The target is a helix-turn-helix transcriptional regulator from Marseilla massiliensis, or possibly just one domain of it.

Target sequence: MNRPAVCTFFRRHTGKTLIEAVNARRISVAKNLLRRKDLPIQHVCFLSGFNDVPYFSRLFKRTEGIMPKEYRRREPCH

The site is mostly helical, offering the greasy side chains of V29, L33, F46 and L47 among the polar N32, Q42 and H43, with R36 and N51 on loops. Our binder is a 119-residue nanobody, numbered straight along its chain rather than by an antibody scheme.

Starting binder: EVQLLESGGGLVQPGGSLRLSCAASGRTLRIYIMAWFRQAPGKERELVSEILFSGKTNYADSVKGRFTISRDNSKNTLYLQMNSLKPEDTAVYYCNAKGVRGGELVDYWGQGTLVTVSS

Here is the predicted structure of the unmutated complex.
Amino acid sequence: MNRPAVCTFFRRHTGKTLIEAVNARRISVAKNLLRRKDLPIQHVCFLSGFNDVPYFSRLFKRTEGIMPKEYRRREPCH
Amino acid sequence: EVQLLESGGGLVQPGGSLRLSCAASGRTLRIYIMAWFRQAPGKERELVSEILFSGKTNYADSVKGRFTISRDNSKNTLYLQMNSLKPEDTAVYYCNAKGVRGGELVDYWGQGTLVTVSS
């Protein structure tokens, strides 16, 4: 099965593209990592599976409605 | 689980050089952010240098141009080459690995190796 066919199959069974599902998982990991006040945004980006901080920040804002730094400021310190 | 063991510390004169090693066991270093930290007597532990998964390196301003971090994935070892050493570089040096397992941060530390820069 070539890459486009795999993407189509995944979308039919989950309602999402394969890339969208991967990015949703990465954002979920990023949200968890943002609970650490001492972890730089660059580390959050990298450890979540992204390799570009501006892209990560834009996708995070698109998904969560606010920037990673603002999300961190609103989360309880753990 | 990752276990980290530092070596290469010792007594050296100002202007001298040392190479620190951090041998890792359990898992490959290539999936972690690797770093060297140091702690001088009476001071807080501070970041010295780090190497990201991408290979990008960062250095504390106090060591730029004198220290070089590198990684040998075939030997599963992190290095810190320290040149032009100064008395203020005297500290215990720690190896650190940061990664993610099961969506949670994992943070591993070695026991440290002492570097003393003194006449």

Every structure and outcome here comes from a model's prediction, not from an experiment. Each mutant is built on the running best and compared with it, beginning with the starting binder.

Q: Binder K98, in CDR3, rests against target L39. What is K98→F predicted to do to the strength of the complex?

A: It weakens it greatly, and the model finds no convincing placement for the binder. A rigid ring may not fit where a flexible, charged lysine does.

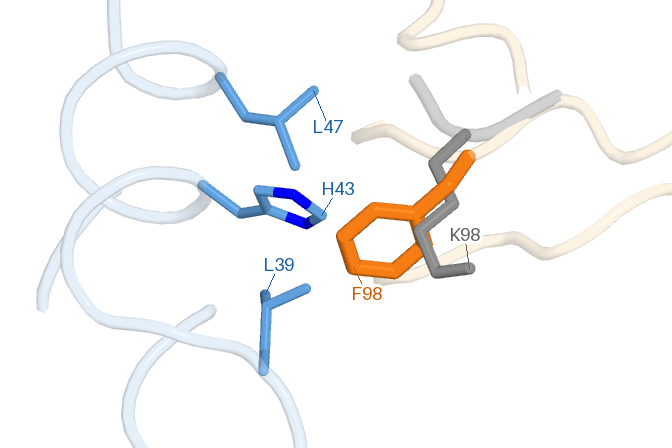
K98→F laid onto the earlier pose near target L39, H43 and L47, with the old side chain gray, the new one orange and target residues blue. Each close-up shows one of several predicted models, with close polar atoms joined by dashes; some don't hold up in repeat predictions, and the text doesn't count them.

Q: Binder I33, in CDR1, sits against target H43 and L47. What consequence does I33→V have for predicted binding?

A: Binding becomes much weaker, with no reliable pose. Valine is only one carbon smaller, which suggests that this spot needs a close fit.

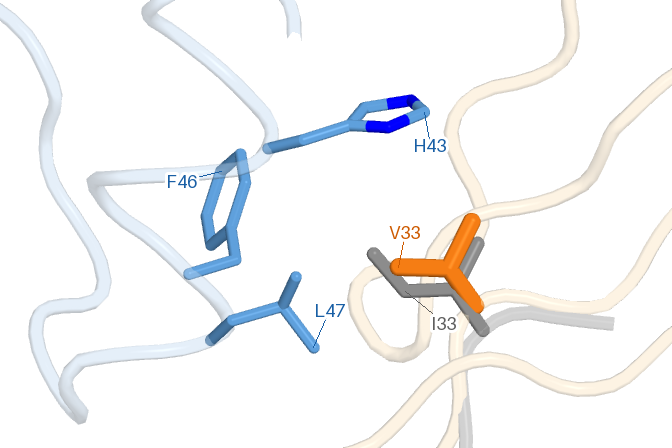
I33→V beside target H43, F46 and L47.

Q: Binder F53, in CDR2, leans on target F46. Is complex formation predicted to be favoured or disfavoured by F53→H?

A: Neither; it is about the same. Histidine still meets F46, so this contact apparently tolerates a smaller, more polar ring. We keep the starting binder.

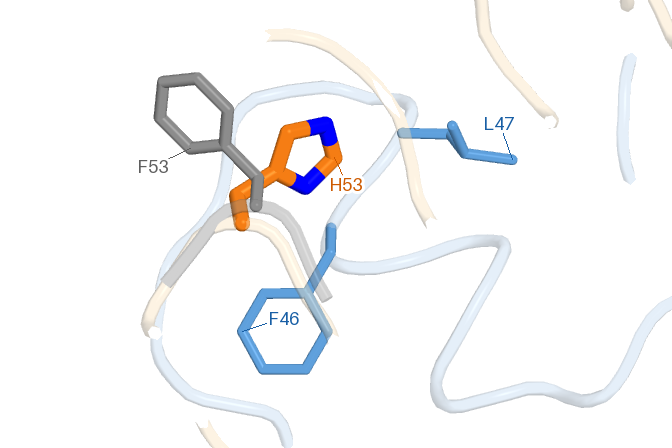
F53→H beside target F46 and L47.

Q: In the binder's CDR2, L52 touches target Q42 and F46, S54 has no steady partner, and K56 grazes Q42. Do L52→F, S54→N and K56→S together cost us any predicted binding?

A: No, they gain binding, and this mutant becomes the running best. F52 adds target H43 to the leucine's contacts, N54 reaches F46, and S56 still only grazes Q42. Fuller coverage of this helix is a plausible reason, though we cannot divide the credit among the substitutions.

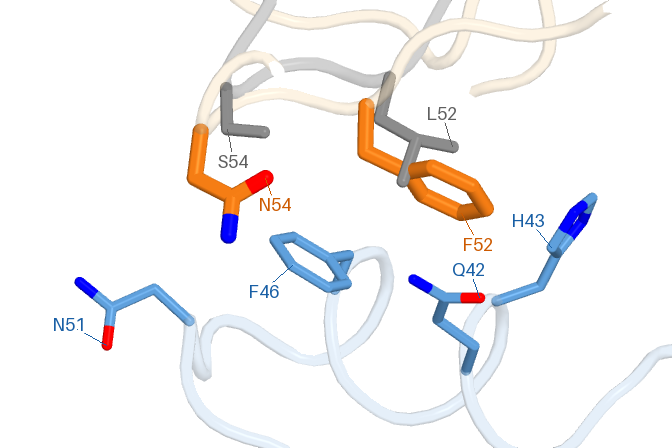
L52→F and S54→N near target Q42, H43, F46 and N51.

Q: Binder E50, in CDR2, hydrogen-bonds to target H43; F52 covers Q42, H43 and F46; and V100, in CDR3, meets target L33 and L47. How would modelled binding shift with E50→L, F52→I and V100→P?

A: It would likely weaken a great deal, and no trustworthy pose emerges. Leucine cannot make the hydrogen bond, isoleucine lacks the broad ring, and proline constrains the loop. Any of these could be responsible.

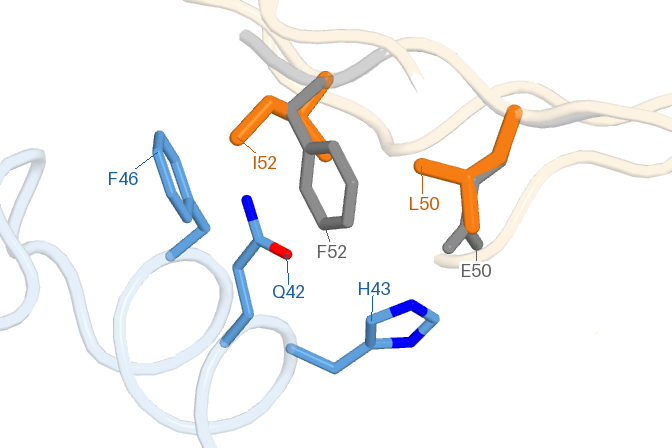
F52→I and E50→L laid onto the earlier pose near target Q42, H43 and F46.

Q: Binder F52 lies across target Q42, H43 and F46, while in CDR3, G99 brushes L47 and L105 rests on R36. For predicted binding, is the mutant with F52→L, G99→Y and L105→I an upgrade or a downgrade?

A: A steep downgrade, with no dependable pose. Tyrosine in place of glycine could crowd the interface or reshape the loop, but the other substitutions may contribute too.

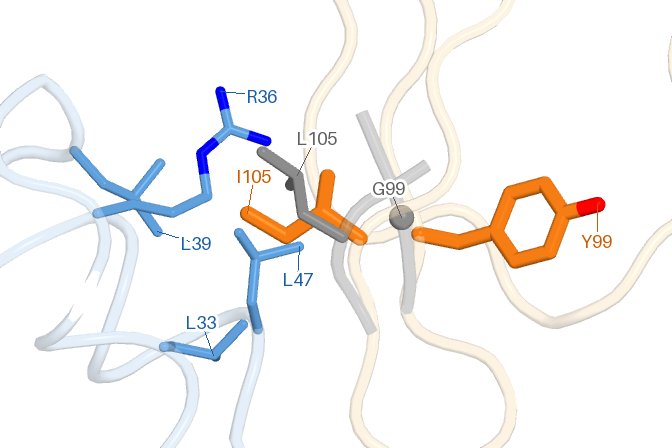
L105→I and G99→Y near target L33, R36, L39 and L47.

Q: In the running best, binder K98 only skims target H43 and L47. What does K98→I do to the computed strength of the complex?

A: It weakens it greatly, even though I98 settles against L47 and binder N54 gains a hydrogen bond to the backbone of target N51. The contacts don't explain the loss. Since phenylalanine also fares badly, lysine's charge or flexibility may matter here.

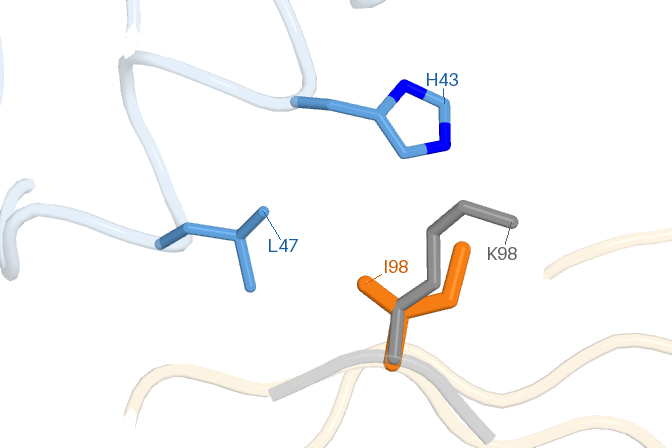
K98→I beside target H43 and L47.

Q: Binder D107, in CDR3, has no steady contact with the target. What consequence does D107→E have for predicted binding?

A: Binding becomes stronger, and this is the new running best. E107 has no steady target contact either. The longer acidic side chain might help support the loop, but that is a guess.

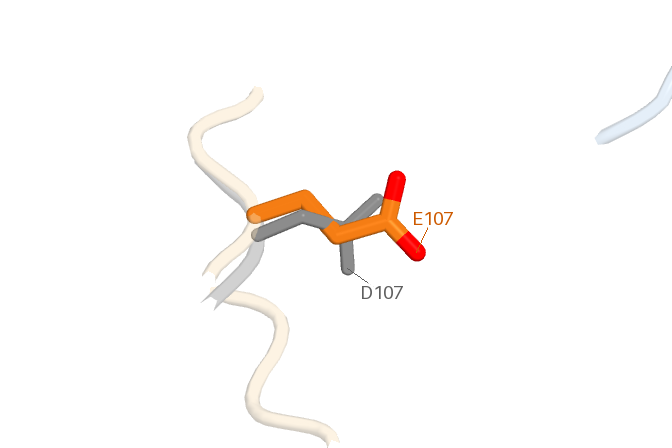
D107→E, with no target residue close enough to be drawn.

Q: Binder F52 spans target Q42, H43 and F46, N54 touches F46, and V100 sits against target L33 and L47. Does the model favour or disfavour complex formation with F52→L, N54→E and V100→I?

A: It disfavours it. E54 and I100 keep their predecessors' partners, but L52 loses H43. Binder E50 now presses against H43 and F53 reaches L47, evidently without making up the difference. The missing ring is a reasonable suspect, though it is not tested alone here.

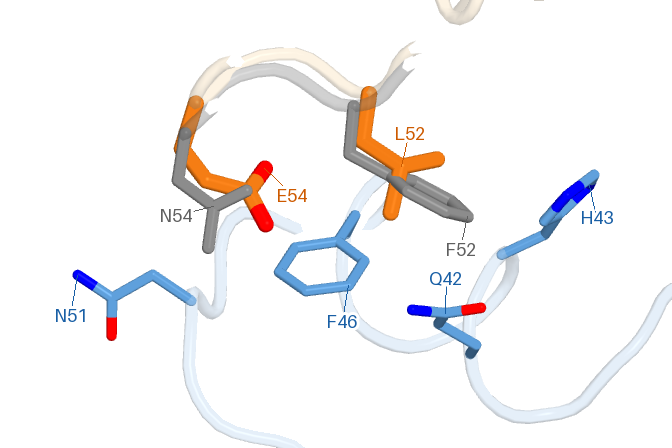
F52→L and N54→E near target Q42, H43, F46 and N51.

Q: Binder G103, in CDR3, makes a backbone hydrogen bond to target N32. Does G103→N cost us anything in predicted binding?

A: No cost; binding holds about level, and the running best stands. N103 keeps the bond and also lies against target V29 and N32. The backbone probably does the useful work, since the added side chain brings no clear benefit.

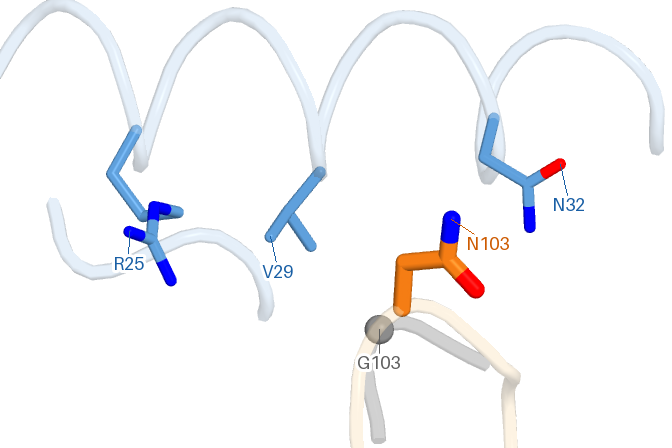
G103→N near target R25, V29 and N32.

Q: Binder F53 still leans on target F46. How would computed binding shift if the binder took on F53→L?

A: It would probably not shift much, so we keep the running best. L53 hardly reaches F46, binder V100 picks up target V29, and binder N58 loses a hydrogen bond to target Q42. These changes may offset one another, or an aromatic ring at 53 may simply add little.

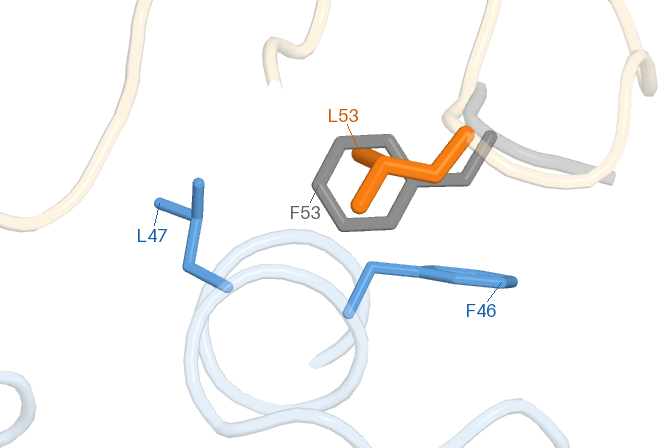
F53→L beside target F46 and L47.

Q: Binder I33 nestles against target H43 and L47. For predicted binding, is I33→S an upgrade or a downgrade?

A: A large downgrade, and the model cannot place the binder with confidence. Small, polar serine gives up even more hydrophobic surface than valine, and both results suggest that this space needs filling.

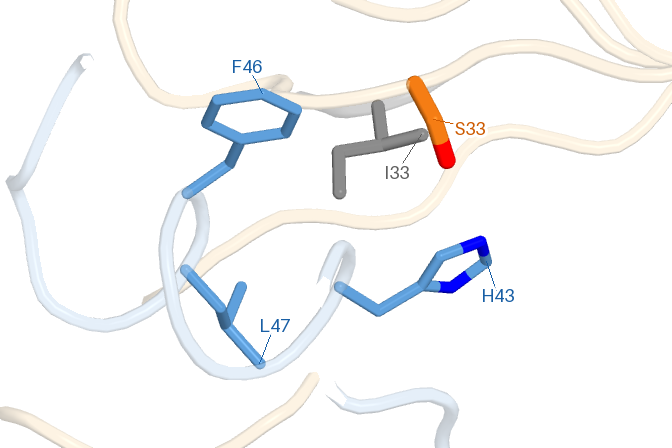
I33→S beside target H43, F46 and L47.

Q: Binder F53 has target F46 as its partner. What is F53→P predicted to do to the strength of the complex?

A: It strengthens it, giving a new running best. P53 keeps the contact with F46, and binder I33 now reaches F46 too, although binder N58 loses its hydrogen bond to target Q42. Proline may hold CDR2 in a useful shape, which neither histidine nor leucine would enforce.

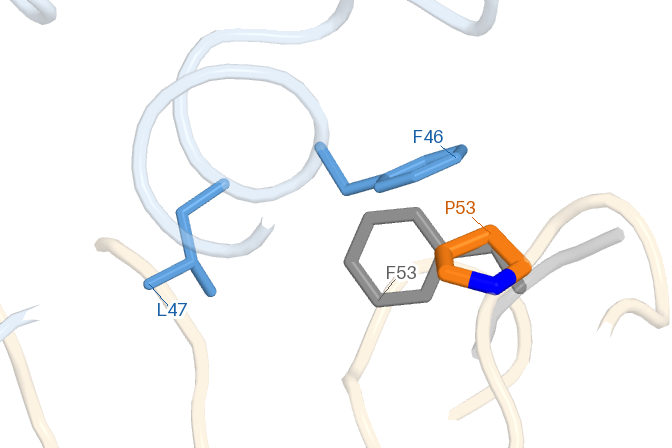
F53→P beside target F46 and L47.

Q: Binder F52 lies over target Q42, H43 and F46. What consequence does F52→S have for modelled binding?

A: Binding becomes weaker. S52 retains only F46, and binder I33 loses its own contact with F46, while binder E50 moves against H43. This lone substitution is our cleanest evidence that a large side chain at 52 helps, probably by spanning the helix surface.

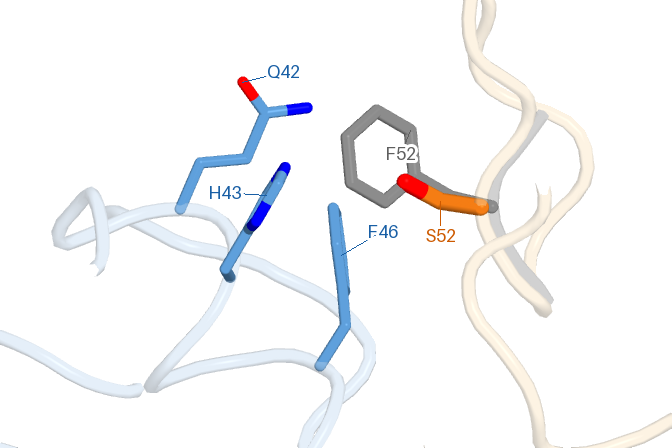
F52→S beside target Q42, H43 and F46.

Q: Binder I33 touches target H43, F46 and L47, F52 touches Q42, H43 and F46, and K98 skims H43 and L47. Is complex formation predicted to be favoured or disfavoured by I33→L, F52→L and K98→N?

A: Strongly disfavoured. The binder's new L33 keeps only H43, L52 loses H43, and N98 merely brushes L47. Leucine is the same size as isoleucine, so shape may matter at 33. But each of these positions has proved sensitive alone, and the blame cannot be assigned.

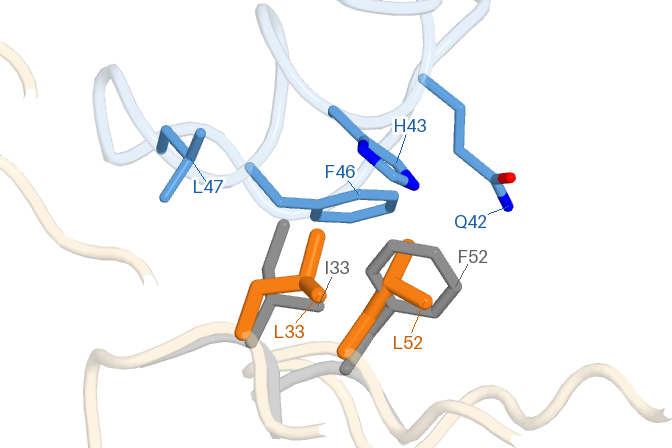
F52→L and I33→L near target Q42, H43, F46 and L47.

Q: Binder L105 rests against target R36. Does L105→D cost us anything in predicted binding?

A: Yes, a great deal is lost. Yet D105 forms a salt bridge with R36, binder N58 regains its hydrogen bond to target Q42, and binder K98 settles against L47. Arginine has a greasy stem as well as a charged tip, and an exposed ion pair may not repay the loss of leucine's packing and the cost of stripping water from aspartate.

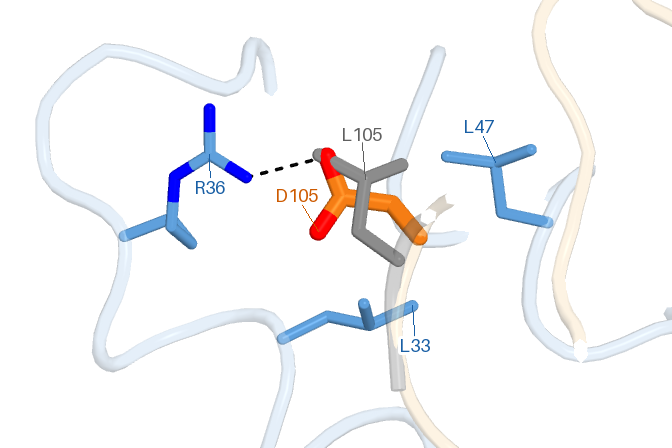
L105→D near target L33, R36 and L47.

The best design overall carries L52→F, F53→P, S54→N, K56→S and D107→E. It is predicted to bind far better than the start, with moderate confidence in the modelled interface.

Final binder: EVQLLESGGGLVQPGGSLRLSCAASGRTLRIYIMAWFRQAPGKERELVSEIFPNGSTNYADSVKGRFTISRDNSKNTLYLQMNSLKPEDTAVYYCNAKGVRGGELVEYWGQGTLVTVSS

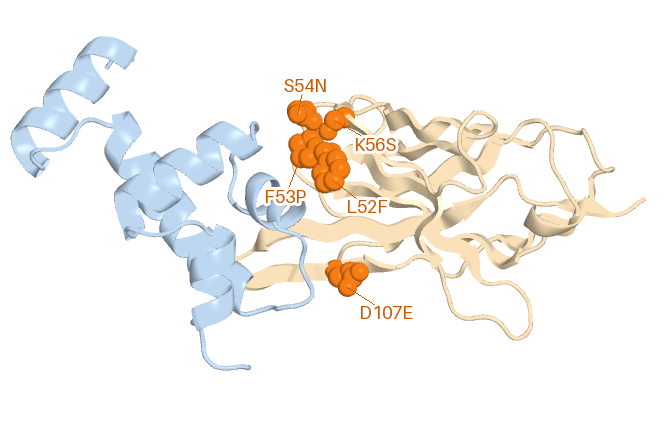
The whole final complex, with the target pale blue, the binder pale orange and the side chains that differ from the start as orange spheres.

So what does this target want? The predictions favour close hydrophobic packing on its H43, F46 and L47 patch. That means isoleucine at binder position 33, a broad aromatic side chain at 52, and proline at 53, where an aromatic ring is dispensable. Around this core, binder E50 hydrogen-bonds to target H43, and binder N54 touches F46 and bonds to the backbone of target N51, though neither is tested alone.

CDR3 covers the rest of the site. Binder V100 lies against target V29, L33 and L47, the backbone of G103 and residue E104 hydrogen-bond to target N32, and the greasy L105 rests on target R36. The predictions also favour lysine at binder position 98 and glutamate at 107, for reasons the contacts do not reveal.

The substitutions they discourage are those that shrink the binder's I33 or F52, put a hydrophobic residue in place of K98, or trade L105 for aspartate to pair with the target's arginine. On this surface, an extra contact or a tidy salt bridge is no guarantee of stronger predicted binding.